The target was an ART-PolyVal-like domain-containing protein from bacteria.

Target sequence: MQIDVWHGTNQDFDRFDENLLGLNNANTASRAAFFFAADPDTARDYAQQAARKLVPNHIEHENRVERLLIEAEAAREAGQLNSYEELLMEAEELEFGAIQAGPEGAKILRCRVTIINPLEIDGSQYSVICNLGDVLETARANGYDAVILRGISDTPSGTIAPDDHYAVFSSDQIEIIDVMSVDAALETHPEKLEEDLLDMAM

Starting antibody Fv, with heavy (HC) and light (LC) chains each numbered sequentially: VH: QVQLVQSGAEVKKPGASVKVSCKASGYTFTDYEMHWVRQAPGQGLEWMGYIDLDNGDTKYNEKFKGKATMTSDTSASTAYMELSSLRSDDTAVYYCARDNPRSKRLDMYWGQGTTVTVSS VL: DIVMTQSPSTLSASVGDRVTITCKASQSIFKALAWYQQKPGKAPKLLISDASYLQSGVPSRFSGSGSGTEFTLTISSLQPDDFATYFCQQYFSITRTFGQGTKLEIK

Predicted structure:
């Protein structure tokens, strides 16, 4: 079958390449397959998450968080519980603020994928998504050329309705049709679960 | 209190159609999928498919494509399953069962079953 | 389709016995496995999901274990109410499949 699907990214490229697997996130799922969303709103959510890594002060925020955690540990070892709690809270708030930063550099790709032998699985089930890297590797080993994950609800913002996701194993299955920039206005939920399991950044 | 109440027993001749209903109460109907499962006399359980009650999308077991049609009426909180071109081996108890696709864990609740007997 | 094979098909036991029922999948389903209890003339009742997660209101003498392709249902001390047929079900794939059932009979 051929279907039009969407990929959110912070990268500029004109084709998919197996060397791009896992570049922006080292989780086992992002190393196993190229990920696509059925709905462009879902892909936009992933693109905005990825673009936050391009925020100009990103390295300074990471360094500041690291320094705060070192100071918090020193306060804990010295028995200074109030200082420990304040420093830990400040580190968490700074890290959260970086996540909430706008999505400059975000884009979505409209892609056409060709799938001949898919495995269709229930992406709403925790027993499936918590092992997604192993699921994908097992499906490839069993001769499937793609995995269709129905009803994934674990998106970065937590505000997008459940959506179907497509994981394809070869760049030969993928054609880029269009590239669109993404506006910076989307708010994210503070509670995010399993975001890196569906890493669509390259 | 969650309830799934199915329509009553049916006796049909070969070649006829039957439409089984499953009326839901005690929960938000459109938050769920409605699955259909059959059990032939003295046999195990066989999954027939589901309908997403929010958007009407269906997934059928390949064995039942063209045989079963799943629909819903959200204003009546009722799901339907229609079998066409009935044969004697379609004699079974037909269950509806709901599951919440947004729950992290399986949350299956079953109707009481509807006996369909196909005989000449 | 993922084939689910249960053993034994029939099991005779006495009140107080420890019983084990096994379920084998034709390919890995990870932990996407449910156990059901069914009494004659009744709908199946969900006992366990995610291979080992006990449903609310199910007695603690029921337990499940396993992952991948092999799974077990254990009843630690059989009670009169436990004589029934037990089914496993995979929900890893969209096309659900059930084991053929294990009938647990009083000895």
């Amino acid at each position: 079958m051929q279907i039009d699907v969407w990929h959110g990214t912070n990268q500029d490229f004109d084709r998919f390449d197996e060397n791009l697997l896992g570049l922006n996130n080292a989780n086992t799922a992002s190393r196993a397959a190229f990920f696509f969303a059925a709905d462009p709103d879902t892909a936009r959510d992933y693109a905005q998450q990825a673009a936050r890594k391009l925020v100009p002060n990103h390295i300074e925020h990471e360094n500041r968080v690291e320094r705060l955690l070192i100071e918090a540990e020193a306060a804990r070892e010295a028995g200074q519980l109030n200082s420990y709690e304040e420093l830990l809270m400040e580190a968490e708030e700074l890290e959260f603020g970086a996540i909430q930063a706008g999505p400059e550099g975000a884009k979505i790709l409209r892609c056409r994928v060709t799938i001949i032998n898919p495995l269709e699985i229930d992406g709403s089930q925790y027993s499936v998504i918590c092992n997604l890297g192993d699921v994908l590797e097992t499906a490839r080993a069993n001769g499937y050329d793609a995995v269709i994950l129905r009803g994934i609800s674990d998106t970065p913002s937590g505000t997008i309705a459940p959506d179907d996701h497509y994981a394809v194993f070869s760049s030969d299955q993928i054609e880029i049709i269009d590239v669109m920039s993404v506006d910076a206005a989307l708010e994210t939920h503070p509670e995010k679960l399993e975001e890196d399991l569906l890493d669509m950044a390259m | 209190q969650v309830q799934l109440v199915q329509s009553g027993a049916e006796v049909k001749k070969p070649g006829a159609s039957v439409k089984v209903s499953c009326k839901a109460s005690g929960y938000t109907f459109t938050d769920y999928e409605m699955h259909w499962v059959r059990q032939a006399p003295g046999q195990g359980l066989e999954w027939m498919g589901y309908i997403d009650l929010d958007n009407g999308d269906t997934k059928y077991n390949e064995k039942f494509k063209g045989k079963a049609t799943m629909t819903s009426d959200t204003s009546a909180s009722t799901a339907y399953m229609e079998l066409s071109s009935l044969r004697s081996d379609d004699t079974a108890v037909y269950y509806c069962a709901r599951d919440n696709p947004r729950s992290k864990r399986l949350d299956m609740y079953w109707g009481q079953g509807t006996t369909v007997t196909v005989s000449s | 389709d993922i084939v689910m094979t249960q053993s034994p098909s029939t099991l005779s036991a006495s009140v107080g016995d420890r019983v084990t029922i096994t379920c084998k999948a034709s390919q890995s389903i990870f932990k996407a496995l449910a156990w059901y209890q069914q009494k004659p003339g009744k709908a199946p009742k969900l006992l366990i999901s995610d291979a080992s997660y006990l449903q609310s209101g199910v007695p603690s003498r029921f337990s499940g274990s396993g992952s991948g392709t092999e799974f077990t249902l254990t009843i630690s001390s059989l009670q009169p109410d436990d004589f029934a047929t037990y089914f496993c079900q995979q929900y890893f794939s969209i096309t659900r499949t059930f084991g053929q059932g294990t009938k647990l009979e009083i000895k």

All structures and outcomes here were computed, so they remain plausible predictions untested by experiment.

## Variant 1

LC I94->H replaced a CDR-L3 isoleucine that lay against target E120, I121, D122 and R150 and shared a backbone hydrogen bond with E120. The variant ranked lower than the starting sequence, which remained the working design. It could not be placed reliably, perhaps because a polar ring fitted poorly where an aliphatic chain had been.

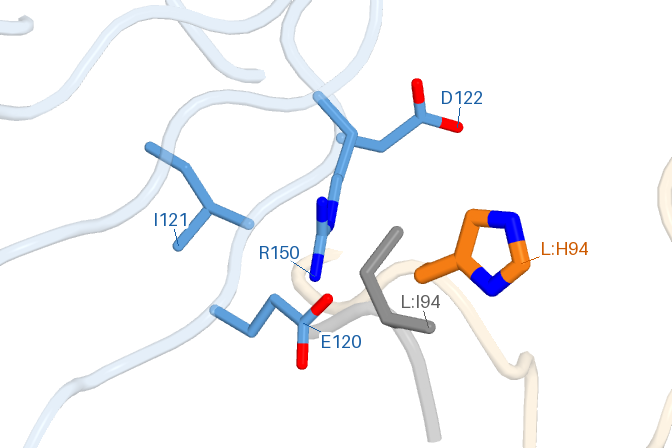
LC I94->H beside target E120, I121, D122 and R150, with the old side chain gray, the new one orange and target residues blue. These views use one predicted model apiece and draw its polar contacts as dashes; the text follows the consensus of the predictions, so the two can differ.

## Variant 2

HC M34->I + LC K31->L altered a CDR-H1 methionine without persistent target contact and a CDR-L1 lysine joined to target S127 by a backbone hydrogen bond. The ranking hardly moved, and neither substitution was kept. HC I34 made no lasting contact and LC L31 only grazed target S127 and N131, suggesting that the bond was dispensable.

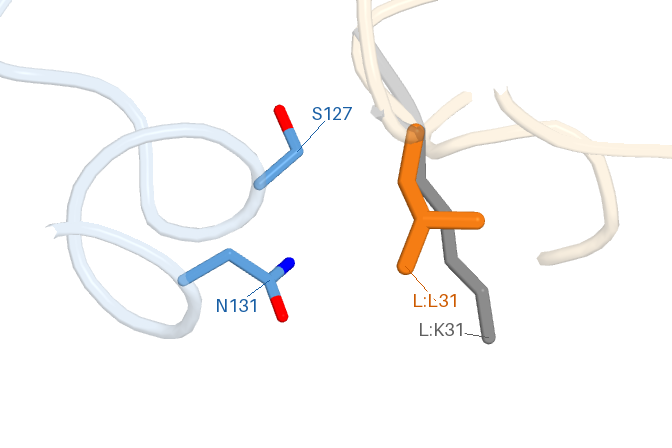
LC K31->L beside target S127 and N131.

## Variant 3

In CDR-H3, HC K104->Y replaced a lysine that rested on target Y126 and paired with its backbone. The modelled interface deteriorated sharply. No dependable binding arrangement emerged; a rigid ring may have been unable to lie along Y126 as the flexible lysine had.

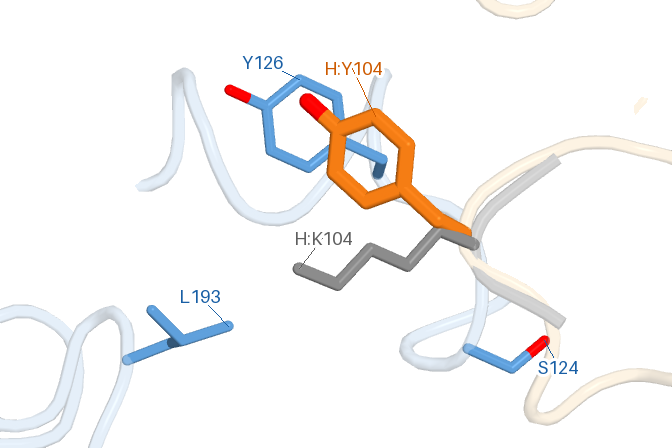
HC K104->Y, laid onto the earlier pose, with target S124, Y126 and L193.

## Variant 4

LC S93->L enlarged a CDR-L3 serine that only brushed target E120 and I121. The modelled interface improved, and this became the working design. The leucine settled against target L119, probably extending the hydrophobic contact of neighbouring LC F92. Elsewhere, HC K104 gained a salt bridge with target D154, and HC L106 a backbone hydrogen bond to target Q125.

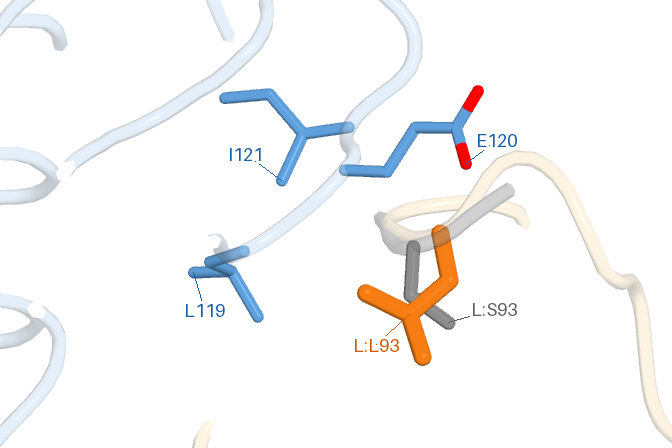
LC S93->L beside target L119, E120 and I121.

## Variant 5

LC A32->S added a hydroxyl to a CDR-L1 residue in marginal contact with target S127. It ranked about level with the working design and was not retained. The serine hydrogen-bonded to S127 and HC R105 met target Y126, but LC D50 lost its bond to S127 and LC F92 its contact with target L119. Gains and losses plausibly cancelled.

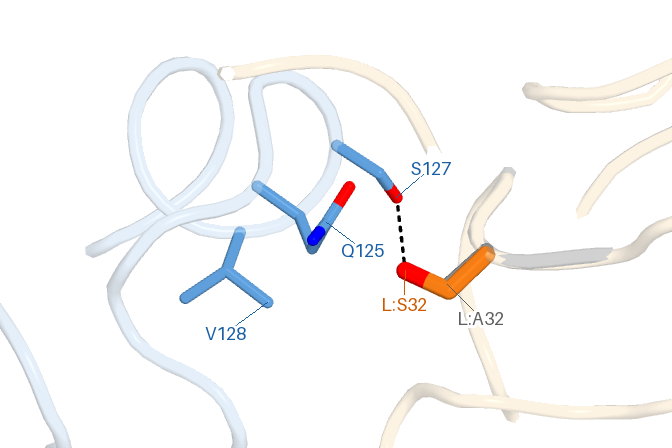
LC A32->S with target Q125, S127 and V128, the old binder laid onto the new pose.

## Variant 6

HC K59->Y + LC F92->V changed both chains. The CDR-H2 lysine had formed a salt bridge with target E120, near the like-charged R150. The phenylalanine had covered target L119, I121, V128 and V135 while pairing with the D122 backbone. This variant ranked far lower and had no reliable placement. Losing the charge pair, the hydrophobic cover or both could have been responsible.

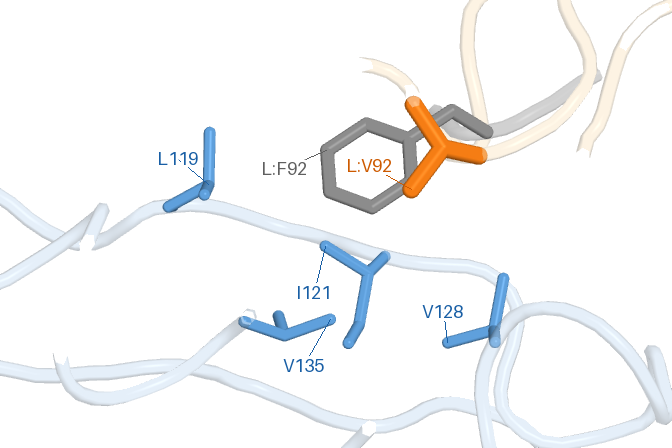
LC F92->V beside target L119, I121, V128 and V135.

## Variant 7

LC I94->H recurred, now beside LC L93, where the isoleucine still contacted target E120, I121, D122 and R150. The modelled interface deteriorated severely. Placement was again uncertain, suggesting that histidine suited this site poorly with either neighbour.

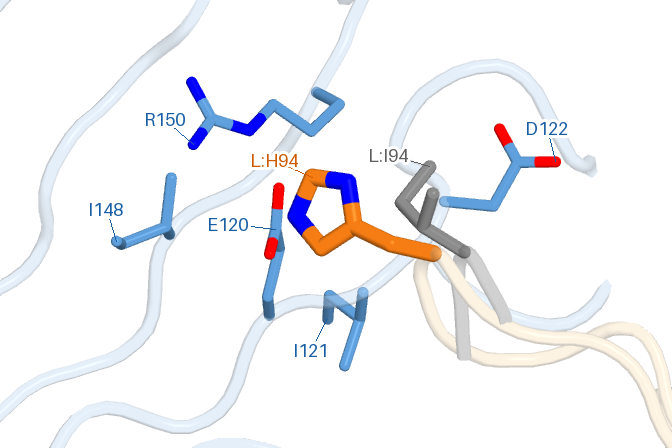
LC I94->H, laid onto the earlier pose, with target E120, I121, D122, I148 and R150.

## Variant 8

LC F92->I exchanged only the ring covering target L119, I121, V128 and V135. The result ranked much lower, with no trustworthy pose. Hydrophobicity alone therefore seemed insufficient: a smaller, branched side chain probably could not span this patch.

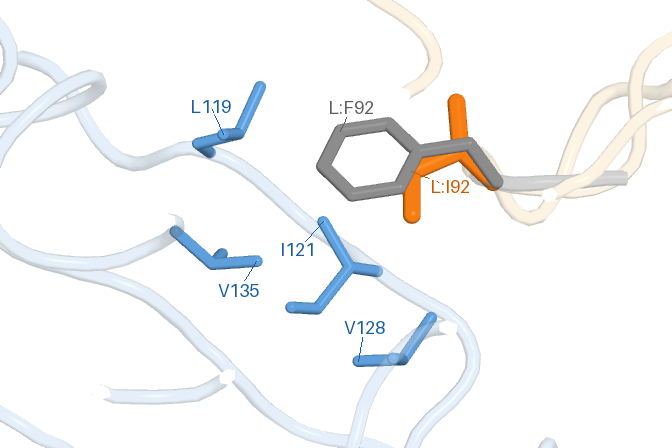
LC F92->I, laid onto the earlier pose, with target L119, I121, V128 and V135.

## Variant 9

HC D99->T + LC I94->Y replaced a CDR-H3 aspartate grazing target Q125 and the isoleucine against target E120, I121, D122 and R150. The pair ranked lower. Threonine made no lasting contact, while tyrosine paired with the E120 backbone and lay against E120 and R150 only. Lost packing against I121 and D122 may have mattered, although neither substitution was tested alone.

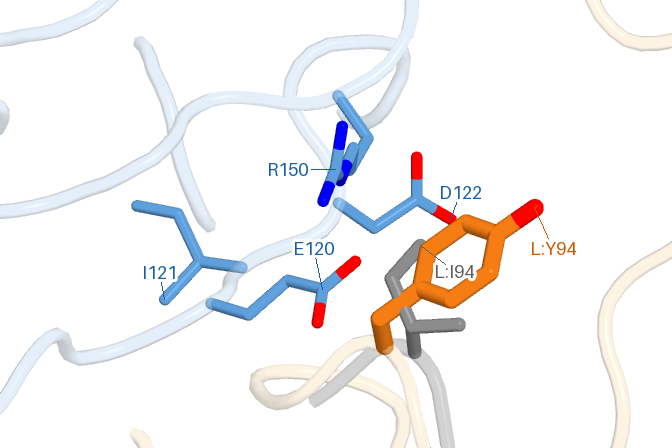
LC I94->Y beside target E120, I121, D122 and R150.

## Variant 10

HC P101->T + HC R102->Q changed a CDR-H3 proline that skimmed target S124 and an arginine resting on target P162. The variant ranked higher, and both substitutions entered the working design. Neither new residue engaged the target consistently, and the salt bridge from HC K104 to target D154 disappeared, so the contacts did not explain the gain.

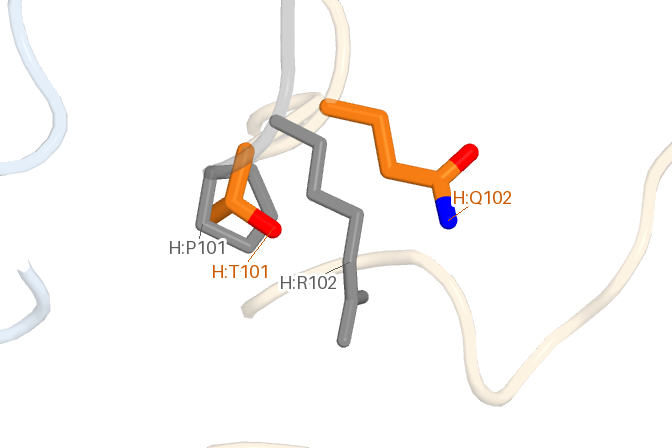
HC P101->T + HC R102->Q, the old binder laid onto the new pose, with no target residue near enough to draw.

## Variant 11

HC D99->R reversed the charge of the aspartate at the edge of target Q125. The ranking was essentially unchanged, and the aspartate stayed. Arginine hydrogen-bonded to target S124, a gain perhaps offset by the cost of confining a long, charged side chain.

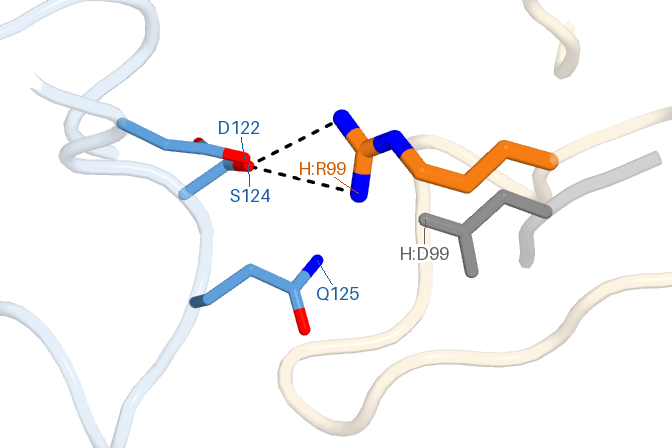
HC D99->R beside target D122, S124 and Q125.

## Variant 12

LC I94->M replaced the isoleucine that paired with the target E120 backbone and contacted E120, I121, D122 and R150. The modelled interface held steady, and methionine was not adopted. It kept the packing, possibly through its flexibility, but lost the backbone bond. Meanwhile LC K31 gained a backbone hydrogen bond to target S127, and HC K59 no longer lay near target R150.

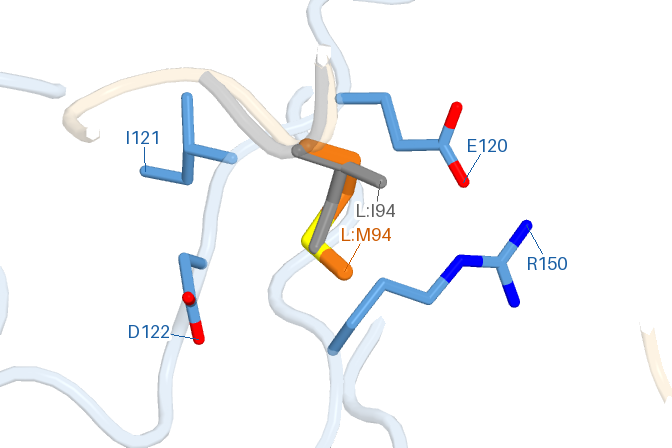
LC I94->M beside target E120, I121, D122 and R150.

## Variant 13

LC I94->L moved the branch point of the same side chain, against target E120, I121, D122 and R150. The modelled interface deteriorated. Contacts changed as they had with methionine, and HC K104 also regained its salt bridge with target D154. They therefore did not explain the decline, which may have reflected side-chain shape.

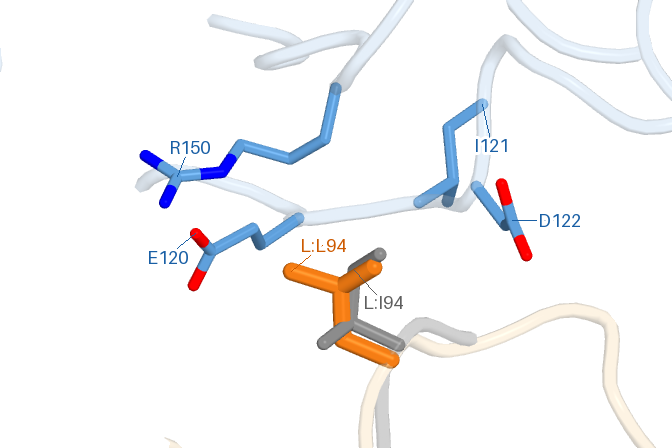
LC I94->L beside target E120, I121, D122 and R150.

## Variant 14

In CDR-L2, LC D50->L replaced an aspartate hydrogen-bonded to target S127. The variant ranked far lower and could not be positioned with confidence. Leucine's side chain cannot accept a hydrogen bond, so it probably left the serine facing an unsuitable nonpolar surface.

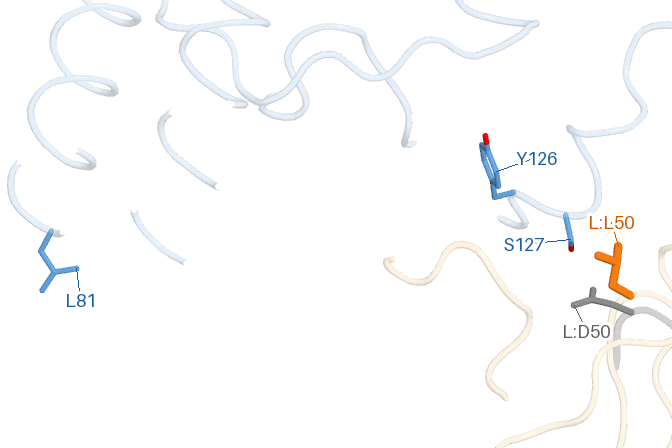
LC D50->L with target L81, Y126 and S127.

## Variant 15

HC D99->Y put an aromatic residue where aspartate had scarcely reached target Q125. The modelled interface improved, and tyrosine joined the working design. It both hydrogen-bonded to and lay against target D122 and Q125, probably because its ring filled space while positioning the hydroxyl. HC S103 also gained a backbone hydrogen bond to Q125, and HC K59 was no longer close to target R150.

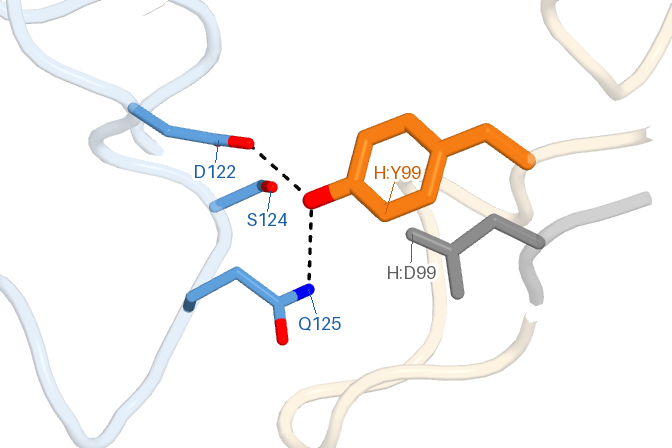
HC D99->Y beside target D122, S124 and Q125.

## Variant 16

HC Y99->R + HC T101->P exchanged the tyrosine engaging target D122 and Q125 and the threonine brushing S124. The combination ranked lower and was discarded. Arginine formed a salt bridge with D122 and a hydrogen bond to S124, while proline merely skimmed S124. Despite added contacts with target Y126 and S127 elsewhere, losing the ring may have been costly, although proline could also have contributed.

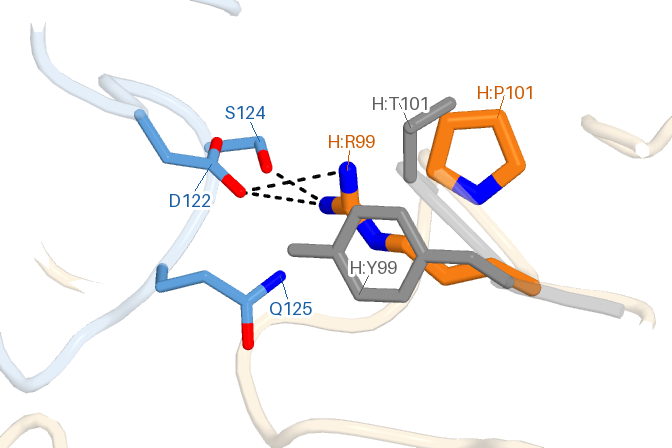
HC Y99->R + HC T101->P beside target D122, S124 and Q125.

## Variant 17

LC F92->N substituted an amide for the ring over target L119, I121, V128 and V135. A large deterioration of the modelled interface followed. Asparagine kept the backbone bond with target D122, and LC F30 gained contact with target N131, but position 92 lost its hydrophobic packing. The ring itself thus appeared essential.

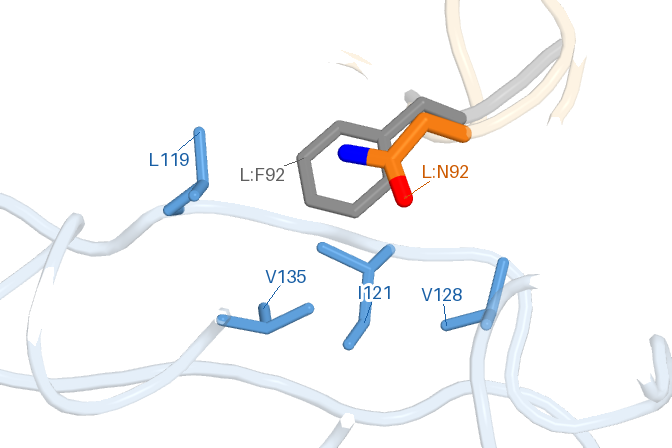
LC F92->N beside target L119, I121, V128 and V135.

## The resulting design

The best design carried LC S93->L + HC D99->Y + HC P101->T + HC R102->Q and ranked far higher than the start, with a confidently predicted interface.

Final sequence: VH: QVQLVQSGAEVKKPGASVKVSCKASGYTFTDYEMHWVRQAPGQGLEWMGYIDLDNGDTKYNEKFKGKATMTSDTSASTAYMELSSLRSDDTAVYYCARYNTQSKRLDMYWGQGTTVTVSS VL: DIVMTQSPSTLSASVGDRVTITCKASQSIFKALAWYQQKPGKAPKLLISDASYLQSGVPSRFSGSGSGTEFTLTISSLQPDDFATYFCQQYFLITRTFGQGTKLEIK

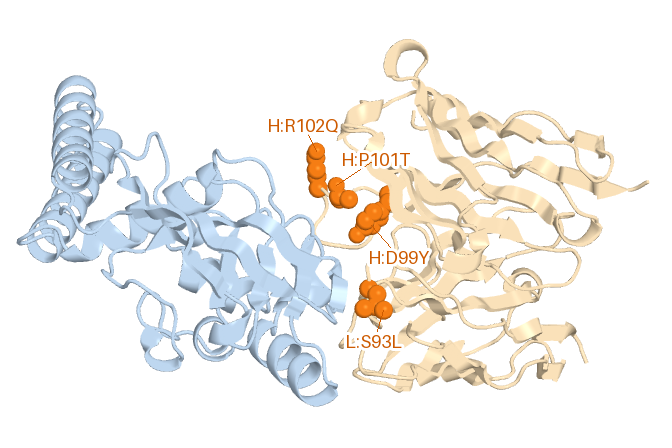
The final complex, with the target pale blue, the binder pale orange and side chains differing from the start as orange spheres.

The predictions favored a CDR-L3 that paired with the backbone of target E120 and D122 and covered the adjoining hydrophobic patch. That meant phenylalanine at LC 92, leucine at LC 93 against target L119, and isoleucine at LC 94, where methionine was tolerated. Salt bridges from HC K59 to target E120 and LC R96 to target D122 persisted, although neither was tested alone.

Along target D122 to S127, the predictions favored tyrosine at HC 99, lysine at HC 104 against target Y126, and aspartate at LC 50 facing target S127, with the neutral pair HC T101 and Q102 nearby. They disfavored smaller residues at LC 92, histidine, leucine and possibly tyrosine at LC 94, tyrosine at HC 104, and leucine at LC 50. Extra hydrogen bonds did not reliably raise the ranking, whereas both single substitutions that raised it added packing against the target.